Designing a minibinder against a DUF2513 domain-containing protein

The site on this DUF2513 domain-containing protein poses a problem of mixed chemistry. Its helices present nonpolar side chains among acidic and basic ones, and an adjoining loop exposes backbone groups that need hydrogen-bond partners once water is displaced. The starting design, a 71-residue minibinder, meets this surface with its first and third helices.

Target sequence: MRIDKDYLKGLLEAFESSDEPQTDINKLLIAGYDHQSKEFRFHVRLLEDRNLIGRVDGLAGIGFFSTKSDDTDDPGFFDAVPLRLTASGHEFLEAIRNQEVWATLKDGFKEASMGTLVTVSKELFSRVLNKQLDKYI

Starting binder sequence: QSYAQRREDQIVELARSAAHEFLARGGRSEDEFIAFARRVLRRSGLRLDREQREEYFRLASFFFRFIRALQ

The predicted pose of the binder on its target:
């Protein structure tokens, strides 16, 4: 499965949109992100792998448990553990919300690893901020 | 950190390092940079598949143009 940048951005926004400092899979489901879907499981693991999301309670993992079935399409099980965007998660979301950064990612990095997306967005957003600073000095 | 995640980070860092080194030596030609980036990859010993190799060169070209534009 390939990274879907629009899905990834929307998922990060769903994490941010909680009216509390935390969220969980039930709140994400209400926001339209079904934890049983293959697309959710793929993208949320990318966020975990890069420390863009984490548990509020300081425990490891995101509450996912794989069943030991040999059946195809067995999605496993998610516990409703308290989750949040990390500082890095907020920074990444801020960067990709910038229209210049987003256009560059869409045009120049159509099929890219998560490591590429995080690094390139950070570098591009830093340039945007420096251009804004130059206007004031 | 998974093997795949470590490989992603290695590719990014190598591409960034290649661009910084080439420009620091006064290099400016993108054609010469691509040849340089190929030598950097070869000497690194990283064994990349086709997709990873293509990603390395896309990243290297991005960093080259990006860092050069800041100068």
């Amino acid at each position: 499965m390939r990274i879907d940048k629009d899905y990834l951005k929307g998922l990060l926004e769903a994490f941010e949109s909680s009216d509390e400092p935390q969220t969980d899979i039930n709140k994400l489901l209400i926001a339209g992100y079904d934890h049983q879907s293959k697309e959710f499981r793929f993208h949320v693991r990318l966020l975990e792998d890069r420390n863009l999301i984490g548990r509020v309670d300081g425990l490891a993992g995101i509450g996912f448990f794989s069943t030991k079935s040999d059946d195809t399409d067995d999605p496993g099980f998610f516990d409703a553990v308290p989750l949040r965007l990390t500082a890095s998660g907020h920074e990444f979301l801020e960067a990709i919300r910038n229209q210049e950064v987003w256009a560059t990612l869409k045009d120049g990095f159509k099929e890219a690893s998560m490591g590429t997306l995080v690094t390139v967005s950070k570098e591009l957003f830093s340039r945007v901020l420096n251009k804004q600073l130059d206007k004031y000095i | 950190q998974s093997y795949a995640q470590r490989r992603e980070d290695q590719i990014v860092e190598l591409a960034r390092s290649a661009a910084h080194e080439f420009l620091a030596r006064g290099g400016r030609s993108e054609d010469e940079f691509i040849a340089f980036a190929r030598r950097v990859l070869r000497r690194s010993g990283l064994r990349l598949d086709r997709e990873q190799r293509e990603e390395y060169f896309r990243l290297a070209s991005f960093f080259f143009r990006f860092i050069r534009a800041l100068q």

All structures and binding effects described here are computed predictions, not experimental measurements.

The first variant is Q5G/F66A. Binder Q5, in helix 1, hydrogen-bonds to the backbone of target D49 and rests against R50, while binder F66, in helix 3, lies across target E123, L124 and R127. In short, binding is likely much worse. No reliable complex emerges. Lost contacts and a helix loosened by glycine could both contribute, but the pair does not separate them.

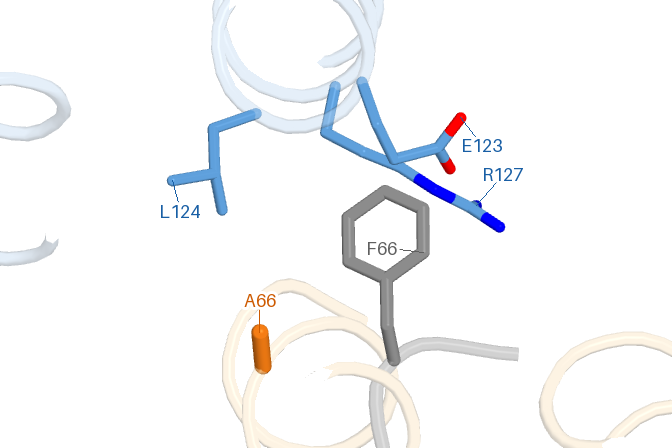
F66A beside target E123, L124 and R127, with the old side chain in gray, the new one in orange and target residues in blue. In every panel, a dashed line is a polar contact in that particular model; the text follows the consensus of the predictions, so the two can differ.

E8K reverses a helix 1 charge. The glutamate forms a salt bridge with target R50, touches S113 and hydrogen-bonds to the G115 backbone. The mutant should bind far less avidly than the baseline, still the starting design. It cannot be placed with confidence, plausibly because lysine repels target R50 and cannot accept a backbone hydrogen bond.

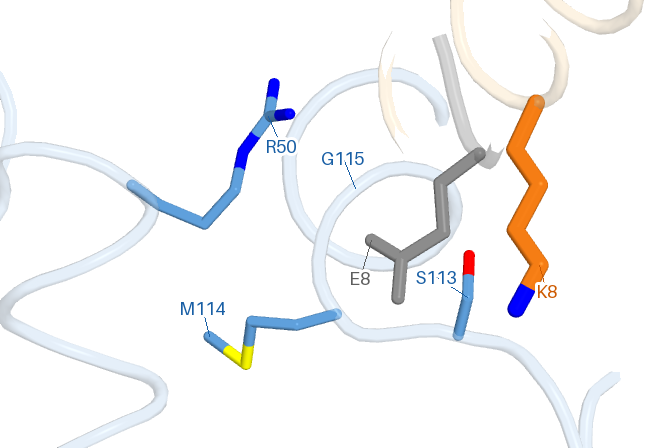
E8K with target R50, S113, M114 and G115.

A4R/Q5A replaces an alanine with no steady target contact and the glutamine that meets target D49 and R50. Compared with the baseline, this variant shows a predicted gain in affinity, and both substitutions carry forward. Binder R4 grazes target F42 and L46, binder A5 makes a backbone hydrogen bond to target R50, and binder E55 now nestles against target S113. The glutamine appears dispensable, though neither substitution can be credited alone.

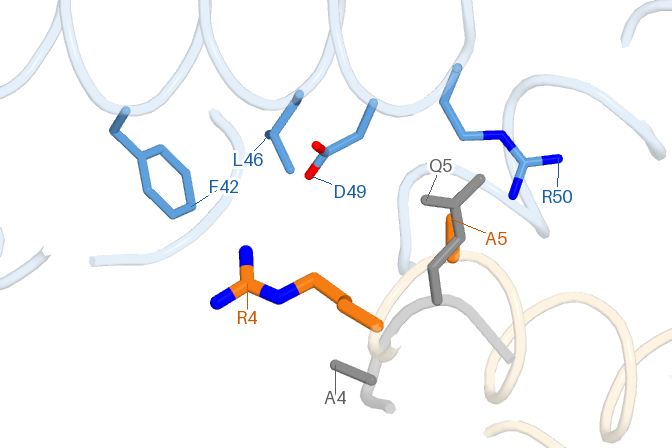
A4R/Q5A with target F42, L46, D49 and R50.

R16Y/F63L changes a helix 1 arginine that pairs with target E123 and a helix 3 phenylalanine that only brushes target T119 and E123. If the binder takes on both, its engagement will likely be severely impaired. No dependable binding mode is found. The lost salt bridge is a reasonable suspect, but an effect of F63L cannot be excluded.

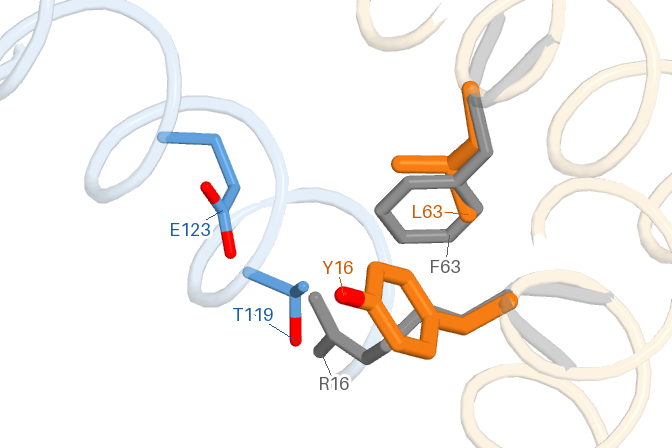
R16Y/F63L laid onto the earlier design's pose, with target T119 and E123.

R38E/F62R alters a helix 2 arginine without a steady target partner and a helix 3 ring seated among target F109, V120, E123 and L124. As a result, predicted affinity decreases sharply. The bound arrangement becomes uncertain, perhaps because a charge enters a largely nonpolar patch, although R38E could also disturb the binder.

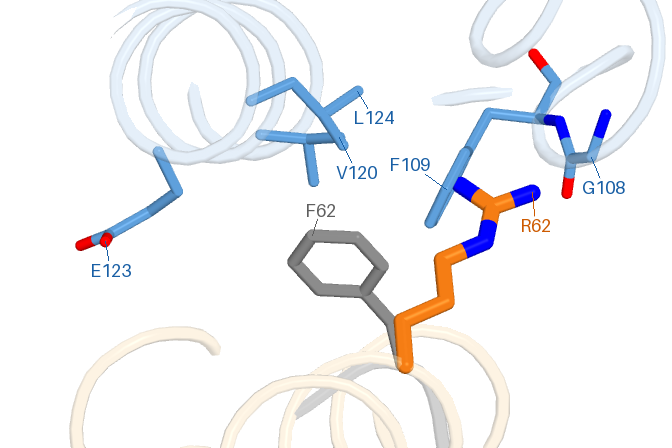
F62R superposed on the earlier design's pose, with target G108, F109, V120, E123 and L124.

V12I enlarges a helix 1 side chain that sits against target T119. This substitution improves predicted affinity and joins the baseline. Isoleucine keeps that contact and also reaches target G115, while binder R58 settles against target F109. The extra carbon probably fills space over the glycine, which has no side chain to occupy it.

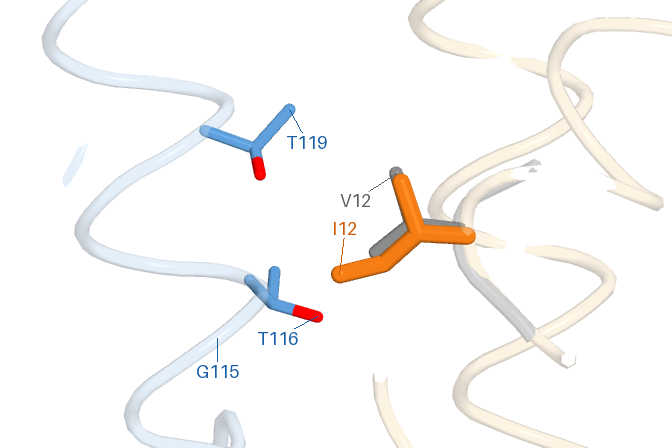
V12I with target G115, T116 and T119.

E51R reverses the charge of a helix 3 residue that forms a salt bridge with target R2. The likely result is little change in binding, and the baseline keeps E51. The new arginine lies near the like charge of target R2 but pairs with target E111, so the new attraction may offset what is lost.

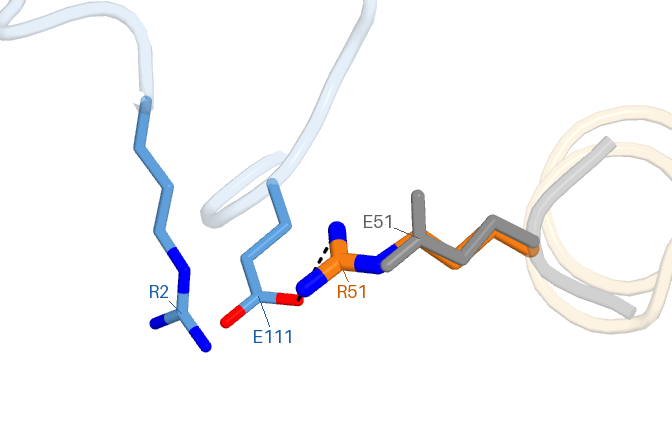
E51R with target R2 and E111.

L59T/F66Y adds hydroxyl groups to helix 3, where the leucine contacts target T116 and the phenylalanine contacts target E123 and R127. This mutant should bind much less avidly than the baseline. Tyrosine keeps the ring's contacts and hydrogen-bonds to the target E123 backbone, but threonine scarcely reaches target T116. Binder I12 and L70 gain contacts with target T116 and R127, respectively, while binder F62 and F63 lose theirs with target E123 and T119. Poorer nonpolar packing at binder position 59 is a plausible cause, though it is not isolated here.

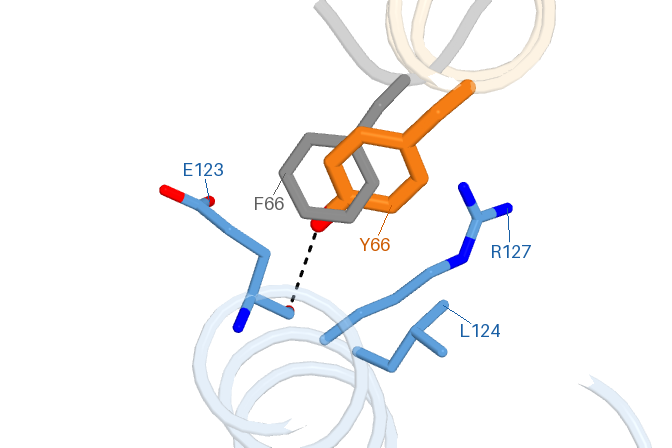
F66Y with target E123, L124 and R127.

F66N exchanges the ring lying against target E123 and R127 for a small amide. Relative to the baseline, the variant shows essentially no change in predicted affinity, and F66 stays. Asparagine hydrogen-bonds to target R127, which may compensate for the lost packing. An aromatic ring seems unnecessary here.

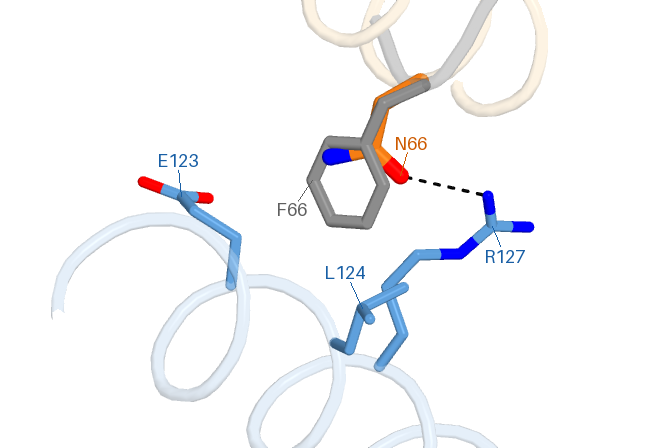
F66N with target E123, L124 and R127.

F62R, now on its own, replaces the ring that contacts target F109, V120, E123 and L124. With this substitution, engagement will likely be greatly impaired. Again no trustworthy complex forms, so F62R is enough to produce that result without R38E. The inference is that this patch needs a hydrophobic partner and cannot repay the cost of stripping water from arginine.

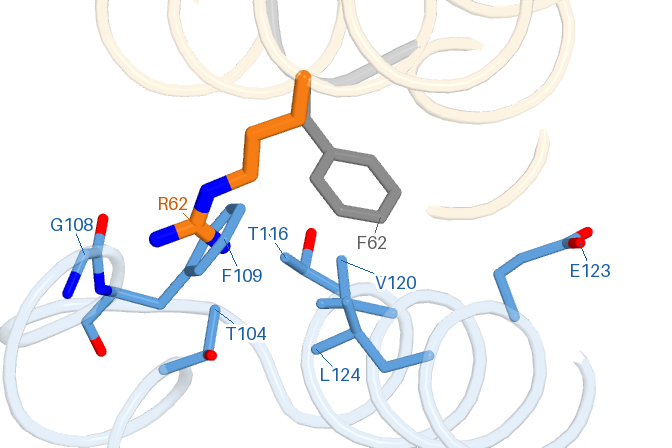
F62R laid onto the earlier design's pose, with target T104, G108, F109, T116, V120, E123 and L124.

F33A removes a helix 2 ring that has no steady contact with the target. Predicted affinity increases as a result, and A33 enters the baseline. Alanine makes no steady contact either, and binder F63 loses its packing against target T119. The contacts do not explain the gain.

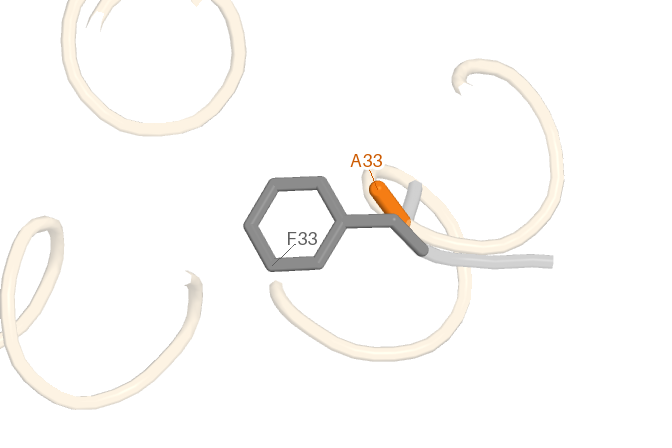
F33A, with no target residue close enough to be drawn.

L59N puts a polar side chain of similar size in place of the leucine against target T116. The substitution greatly weakens predicted affinity. Asparagine still touches target T116 and adds a hydrogen bond to it. Binder A5 and R58 gain contacts with target R50 and A112, respectively, while binder R4 loses a salt bridge that it makes with target D49 in the current baseline. Together with the L59T variant, this suggests that a hydrogen bond is a poor exchange for leucine's nonpolar surface.

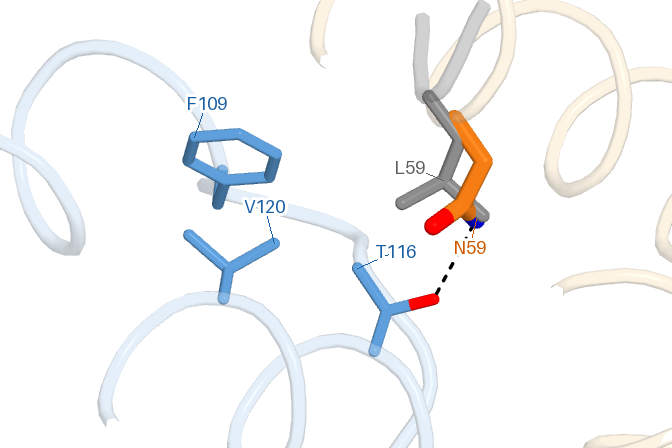
L59N with target F109, T116 and V120.

E55Y/A69G changes two helix 3 positions. The glutamate lies against target S113 and hydrogen-bonds to its backbone, its side chain and T116, whereas the alanine only skims target R127. The prediction, briefly, is far worse binding. The binder finds no well-defined placement. Tyrosine probably cannot reproduce the carboxylate's compact network, and glycine may also weaken the helix.

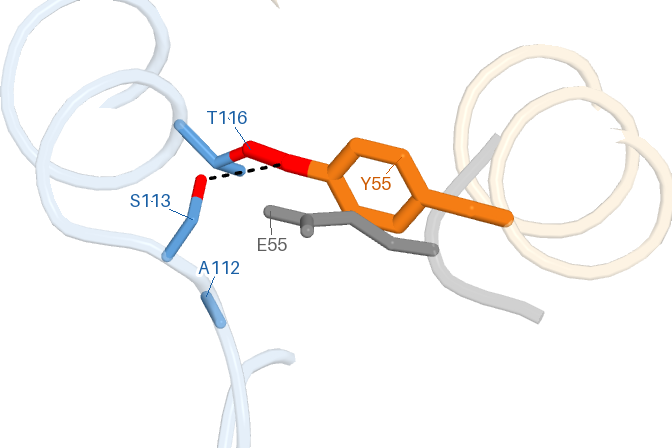
E55Y with target A112, S113 and T116.

A5S/F66L replaces the alanine that makes a backbone hydrogen bond to target R50 and the ring against target E123 and R127. The mutant should bind more avidly than the baseline, and both substitutions are kept. Serine only lightly touches target D49 and R50, and leucine retains the contact with target E123. These sparser contacts do not account for the gain, and neither substitution is tested alone.

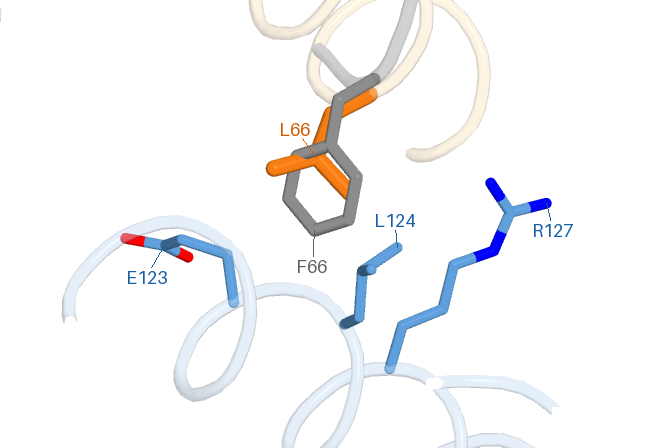
F66L with target E123, L124 and R127.

E55L/L59Y alters the glutamate bonded to target S113 and T116 along with the leucine that also meets T116. Against the baseline, this variant shows a large predicted loss of affinity. No convincing bound structure results. Leucine cannot make the carboxylate's hydrogen bonds, and tyrosine may crowd target T116, so either could be responsible.

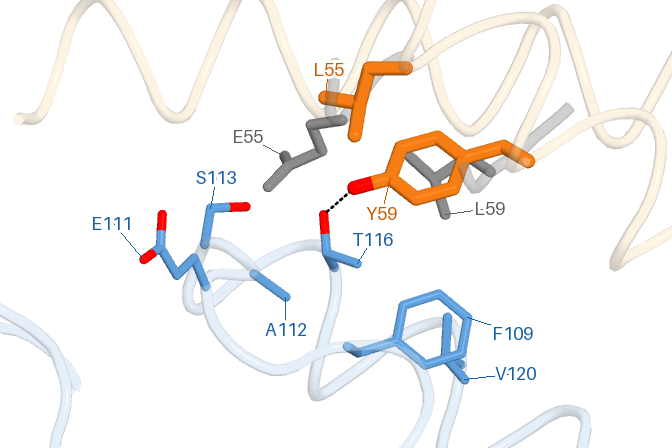
E55L/L59Y with target F109, E111, A112, S113, T116 and V120.

I12Q/R58M replaces the isoleucine over target G115 and T119 and the helix 3 arginine against target F109. If the binder takes on this pair, engagement will likely be impaired, so the baseline stands. Glutamine hydrogen-bonds to the target G115 backbone and to T119, which it still lies against. Methionine contacts target F109 and A112, and binder F63 regains target T119. Burying an amide may cost more than its bonds return, but losing the arginine's charge could matter too.

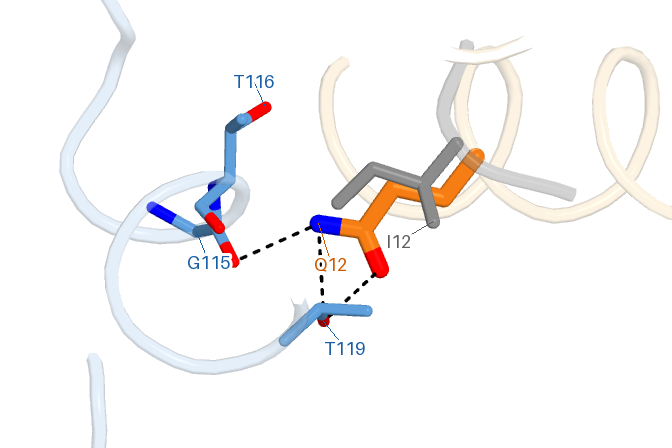
I12Q with target G115, T116 and T119.

The best design is the one reached with A5S/F66L, which differs from the start by A4R/Q5S/V12I/F33A/F66L. It is predicted to bind far better than the starting design, and its interface is modelled with confidence.

Final binder sequence: QSYRSRREDQIIELARSAAHEFLARGGRSEDEAIAFARRVLRRSGLRLDREQREEYFRLASFFFRLIRALQ

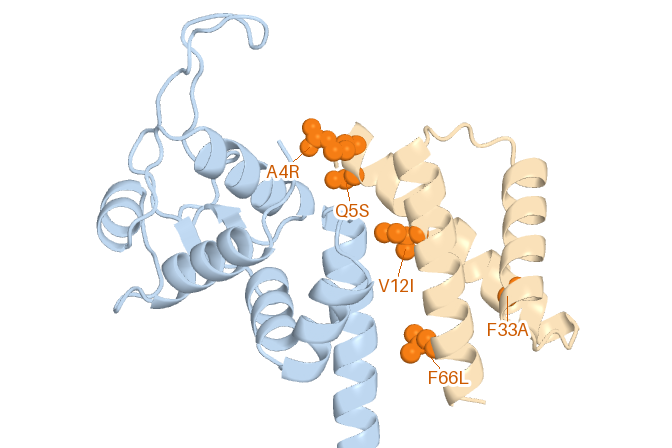
The whole final complex, with the target in pale blue, the binder in pale orange and side chains that differ from the start as orange spheres.

Against this target, the predictions favor a nonpolar center held by precisely placed carboxylates. The center consists of binder F62 on target F109, V120 and L124, binder L59 on target T116, and isoleucine in preference to valine at binder position 12, over target G115 and T119. Binder E8 supplies a carboxylate to target R50 and the G115 backbone. Binder E55 does the same for target S113 and T116, though its importance is inferred only from paired substitutions, as is that of the bridge from binder R16 to target E123. Binder R4 and D9 add salt bridges to target D49 and R50, respectively.

The predictions leave more freedom at binder positions 5, 51 and 66, and favor alanine over phenylalanine at 33 for reasons the interface does not reveal. They argue against positive charge at binder positions 8 and 62, against removing the carboxylate at 55, and against trading nonpolar packing for hydrogen bonds at 59 and possibly 12.